User: The target is the core-binding (CB) domain-containing protein from Hymenobacter.

Target sequence: MLHTAAFTTWMLNQGYPPKTPRAYLRDIERAVARTGVALEPISVANTNQLLHRIDNESLARTRKQISNDKSAVNCYHEFRTGLALPGYKRRGAQLAAAV

Starting antibody Fv, with each chain numbered sequentially: VH: QVQLLESGAVLARPGTSVKISCKASGFDEDLLNSHWVKQRPGQGLEWIGGNLYLFGLTMYDPKFQGRVTITADTSTSTVFMELSSLRSEDTAVYYCARKLSFSFAYWGQGTLVTVSS VL: DIQMTQSPSSLSASVGDRVTITCKASQDIRLSLSWYQQKPEKAPKSLIYYTSFLEDGVPSRFSGSGSGTDYTLTISSLQPEDFATYYCLQSRSNTSTFGGGTKVEIK

Advisor: All structures and binding effects here are model predictions, not experimental findings.

User: What is the verdict on VH L31T + VL Y49T?

Advisor: Strongly unfavourable; predicted binding collapses, leaving no reliable pose. VH L31 has no steady contact, whereas framework residue VL Y49 hydrogen-bonds to target H3 and packs against H3 and A6. Threonine may be too short to replace it, though either change could be responsible.

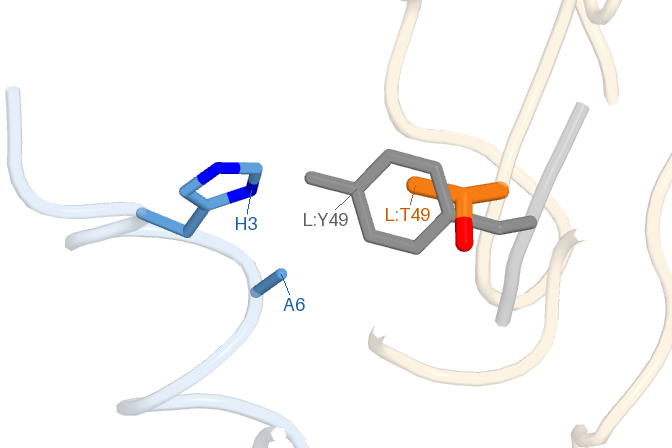
VL Y49T beside target H3 and A6, with the old side chain gray, the new one orange and target residues blue. Each close-up shows one of several predicted models, with close polar atoms joined by dashes; the text goes by what most predictions agree on, which may be fewer bonds.

User: Does binding go down after VL R30K?

Advisor: No, predicted binding stays level. This CDR-L1 residue hydrogen-bonds to target N13 through its backbone, which lysine does equally well. The running best keeps arginine.

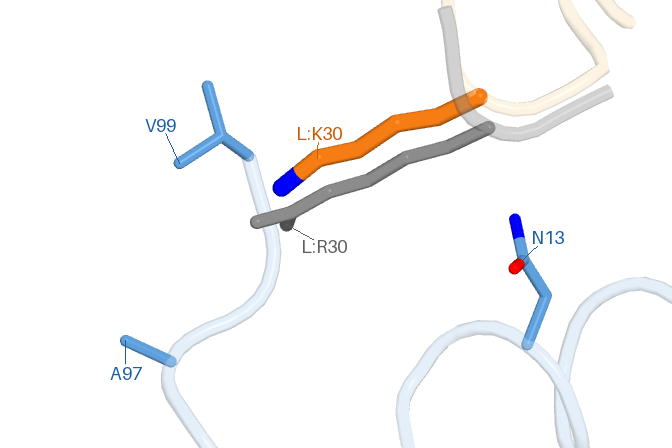
VL R30K near target N13, A97 and V99.

User: Is VH F102L + VL R30K + VL Y50M tighter or looser than the running best?

Advisor: Looser, in the prediction, so it is dropped. In CDR-H3, leucine loses the packing of VH F102 against target W10 and F79. In CDR-L2, VL M50 keeps target T9 and W10 and reaches F79, but cannot make tyrosine's hydrogen bond to N13. VH F55 also leaves target P86. Since VL R30K is neutral alone, the lost aromatics are the likelier cause.

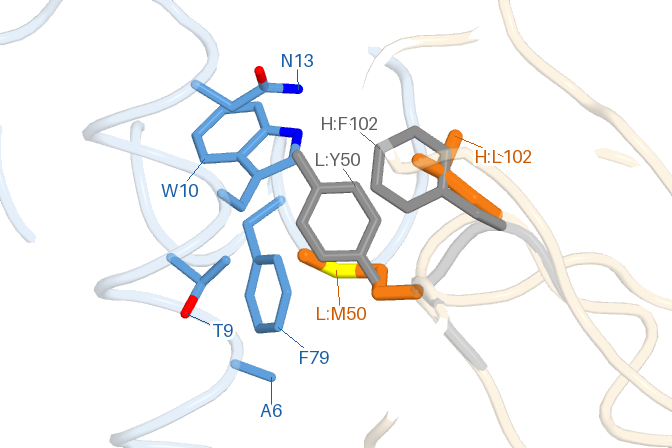
VL Y50M and VH F102L around target T9, W10, N13 and F79.

User: In which direction does VH L31I + VL F53I push binding?

Advisor: Sharply downward in the model, with no credible pose. VL F53 in CDR-L2 lies against target A5, A6 and T9, and a flat ring may cover these small helix residues better than branched isoleucine. However, VH L31 changes too, so the blame cannot be assigned.

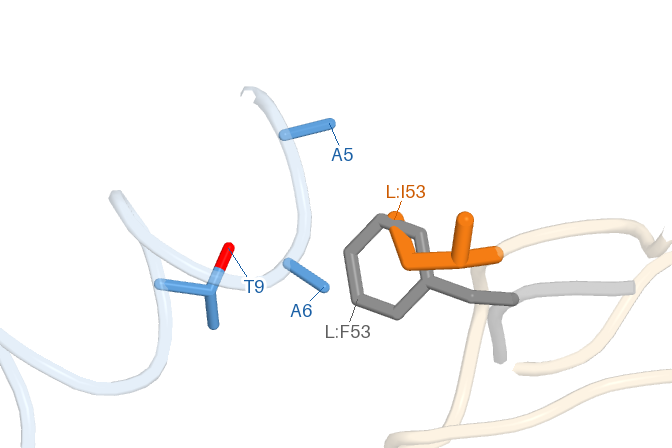
VL F53I beside target A5, A6 and T9.

User: How would you judge VL R92N?

Advisor: Neutral; predicted binding is flat. Neither residue makes steady target contact from this CDR-L3 position. VH F55 loses target P86 at no evident cost, and the running best stands.

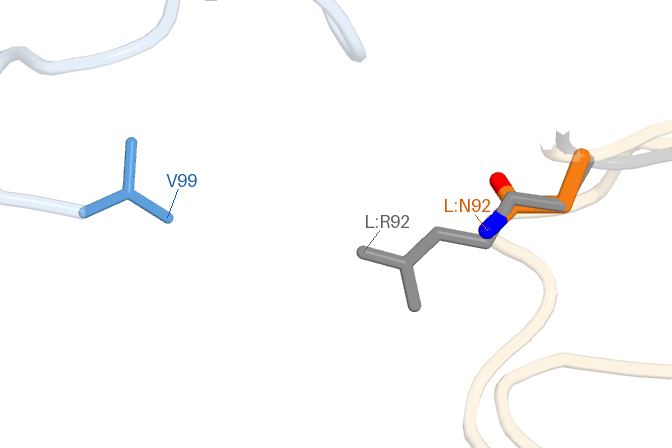
VL R92N near target V99.

User: Does VH F102Y lower binding?

Advisor: No, predicted binding rises, making this the running best. Tyrosine gives up target F79 but keeps packing on W10 and adds a hydrogen bond to it. A ring with a polar tip seems to suit that tryptophan, which offers both an aromatic surface and an NH group.

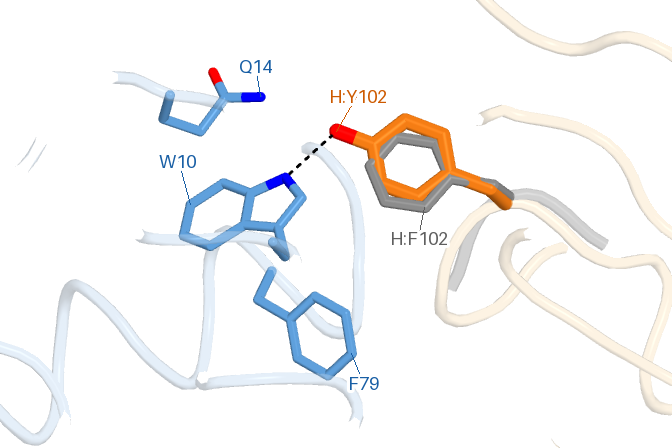
VH F102Y among target W10, Q14 and F79.

User: Against that running best, is VH F55L tighter or looser?

Advisor: Neither; computed affinity is about equal, so phenylalanine stays. From CDR-H2, its ring spans target loop residues L83 through P86, while leucine reaches only L83. VH L54 also picks up target L83, perhaps compensating.

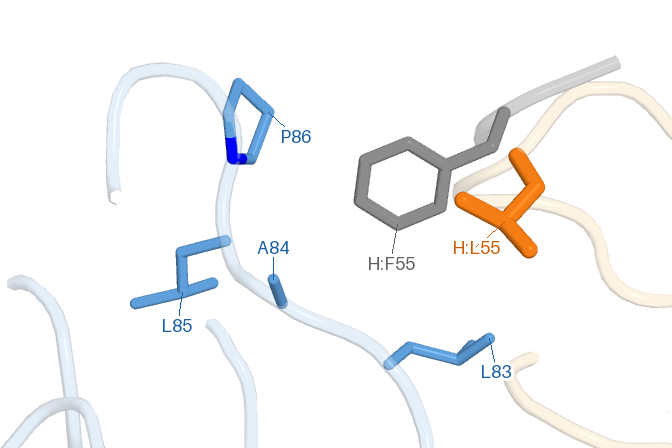
VH F55L beside target L83, A84, L85 and P86.

User: Which way does VH L54W + VH L100E move binding?

Advisor: Nowhere much, the model says, and the pair is set aside. VH W54 packs on target V44, which leucine only grazes. In CDR-H3, VH E100 keeps target I42, loses T81 and forms a salt bridge with R80. VH R98 gains a hydrogen bond to the target I42 backbone, while VH L32 loses V44. Gains and losses may cancel.

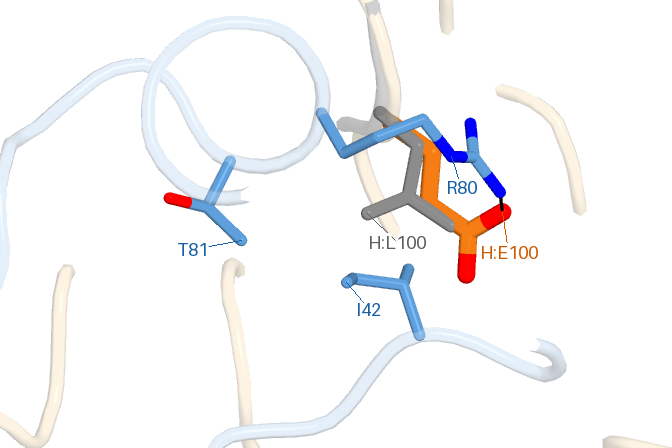
VH L100E among target I42, R80 and T81.

User: What is your verdict on VH F27I + VH F55Y + VH L100E?

Advisor: Favourable; predicted binding goes up, and this becomes the running best. In CDR-H1, VH I27 packs on target S43, which phenylalanine merely brushes. VH Y55 keeps target L83 and P86, loses L85 and hydrogen-bonds to the A84 backbone. VH E100 again pairs with target R80, and the VH R98 bond returns. Better polar pairing plausibly helps, but no single change can take the credit.

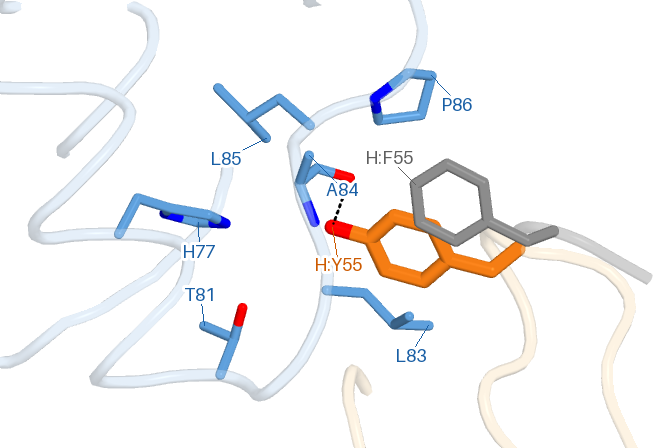
VH F55Y beside the target loop from L83 to P86.

User: Does binding fall with VH D28T?

Advisor: No, it is predicted to hold steady. Aspartate only skims target S43 and A45, and threonine skims A45, so little is at stake. The change is not kept.

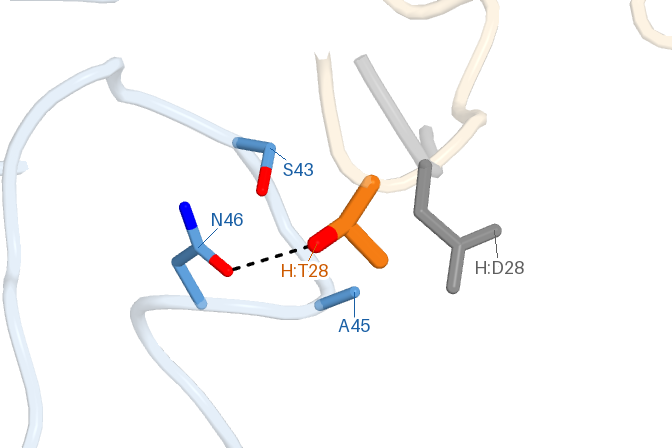
VH D28T near target S43, A45 and N46.

User: Is VH E29S + VH L52F + VH Y55W a tighter or looser binder?

Advisor: Neither; modelled affinity roughly matches the running best, which stays. VH S29 loses a marginal touch on target A45. VH F52 packs on target L83 as leucine does, and VH W55 keeps tyrosine's contacts while adding packing on A84. The larger rings seem to cover much the same surface.

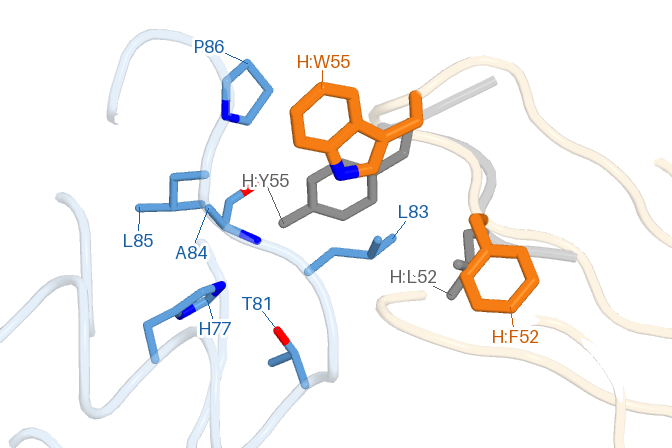
VH Y55W and VH L52F around target L83, A84 and P86.

User: Where does VH L52I + VH L54W take binding?

Advisor: Upward in the prediction, giving a new running best. VH I52 stays on target L83. VH W54 extends beyond leucine's V44 contact to target H77, T81 and L83 through P86. VH L32 gains target S43 and VL N94 gains L83, although VH I27 leaves S43, VH Y55 loses its A84 bond and VL Y49 stops packing on H3.

The broad indole probably helps by bridging target helices and loop. Yet it reaches only V44 in the earlier VH L54W + VH L100E step, so its fit may depend on its neighbours.

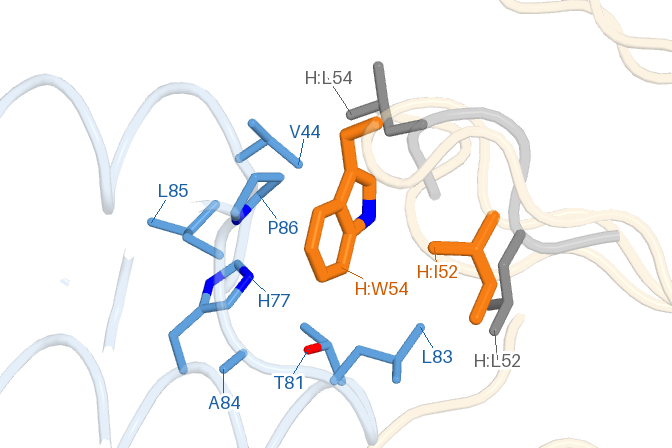
VH L54W and VH L52I among target V44, H77, T81, L83 and P86.

User: How do you rate VH D30S + VH I52Y + VL N94Y?

Advisor: Unfavourable; predicted binding drops, so none is kept. VH S30 loses aspartate's packing on target S43 and its hydrogen bond to the V44 backbone. Both tyrosines still pack on target L83, but may crowd it, as VH W54 loses target H77 and T81. New hydrogen bonds from VH E29 and VH Y55 to the target backbone apparently do not compensate.

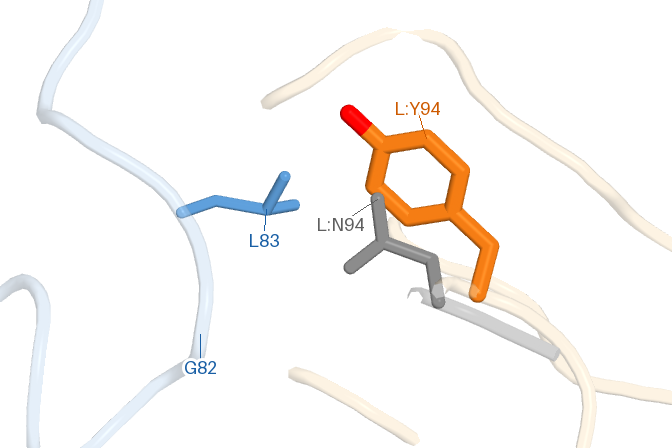
VL N94Y beside target G82 and L83.

User: Does VH Y53V + VH W54L + VL N94S reduce binding?

Advisor: Yes, predicted binding declines, and the running best stands. VH L54 retains only target P86 from tryptophan's wide footprint. VH V53 loses a faint touch on target V44, and VL S94 loses L83. VH Y55 regains its bond to target A84. Removing the indole is the likeliest cause, though it is not isolated.

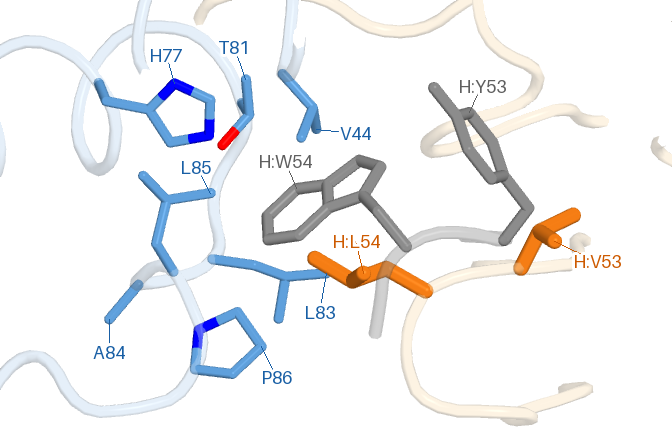
VH W54L and VH Y53V around target V44, H77, T81, L83 and P86.

User: Compared with the running best, is VH Y53D tighter or looser?

Advisor: Looser, as modelled, so tyrosine stays. It only brushes target V44, and aspartate only brushes L83, but the neighbours shift. VH I52 loses target L83, VH W54 loses T81, and VH L32 trades S43 for L83. The ring may support the shape of CDR-H2, or a charge may sit poorly near this hydrophobic patch.

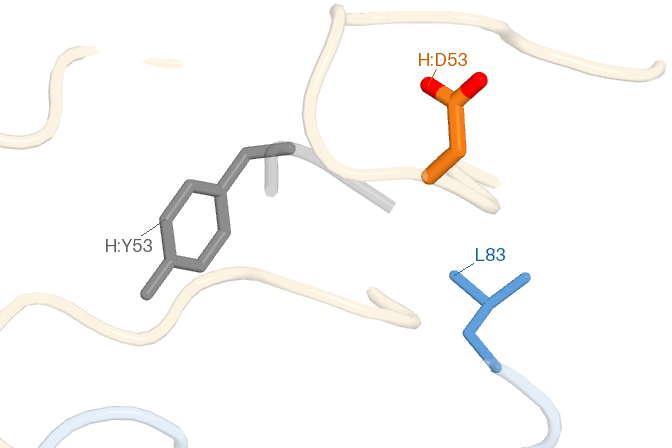
VH Y53D near target L83, with the old binder laid onto the new pose.

User: In which direction does VL Y49E push binding?

Advisor: Steeply downward in the prediction; no dependable pose remains, and it is dropped. Tyrosine hydrogen-bonds to target H3 and packs on A6. Glutamate can accept hydrogen bonds, but replaces the ring with a charge. Together with the variant carrying VL Y49T, this suggests that the aromatic ring matters.

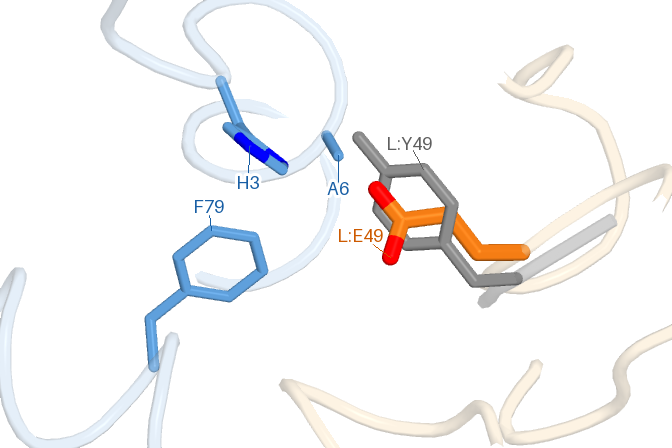
VL Y49E near target H3, A6 and F79.

User: Which design is best overall, and what does this target want?

Advisor: The best carries VH F27I + VH L52I + VH L54W + VH F55Y + VH L100E + VH F102Y, with VL unchanged. It is predicted to bind far better than the start, with a confidently modelled interface.

Final sequence: VH: QVQLLESGAVLARPGTSVKISCKASGIDEDLLNSHWVKQRPGQGLEWIGGNIYWYGLTMYDPKFQGRVTITADTSTSTVFMELSSLRSEDTAVYYCARKESYSFAYWGQGTLVTVSS VL: DIQMTQSPSSLSASVGDRVTITCKASQDIRLSLSWYQQKPEKAPKSLIYYTSFLEDGVPSRFSGSGSGTDYTLTISSLQPEDFATYYCLQSRSNTSTFGGGTKVEIK

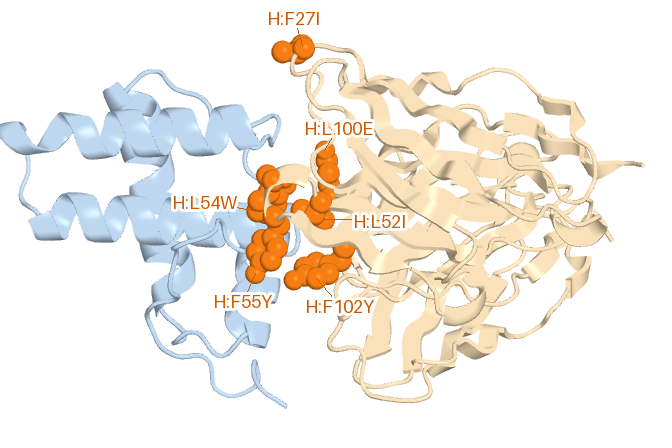
The final complex, with the target pale blue, the binder pale orange and side chains that differ from the start as orange spheres.

The predictions favour aromatics along the target's N-terminal region: VL Y49 at H3 and A6, VL F53 over A5, A6 and T9, VL Y50 at W10 and N13, and VH Y102 hydrogen-bonding to W10. The evidence is clearest for VL Y49 and VH Y102, each tested alone.

Around target L83 through P86, they favour a broad VH W54 beside a compact, hydrophobic VH I52, with VH Y53 retained and more latitude at VH 55. Polar contacts complete the interface: VH E100 and VH S101 engage target R80, while VH D30, VH N33 and VH R98 bond to the backbone of target V44, T81 and I42, respectively.

Conservative or peripheral changes at VL 30, VL 92 and VH 28 make little predicted difference. The predictions argue against acidic residues at VL 49 or VH 53 and, less certainly, against shrinking the interface aromatics, changing VH L31, or crowding target L83 while giving up VH D30.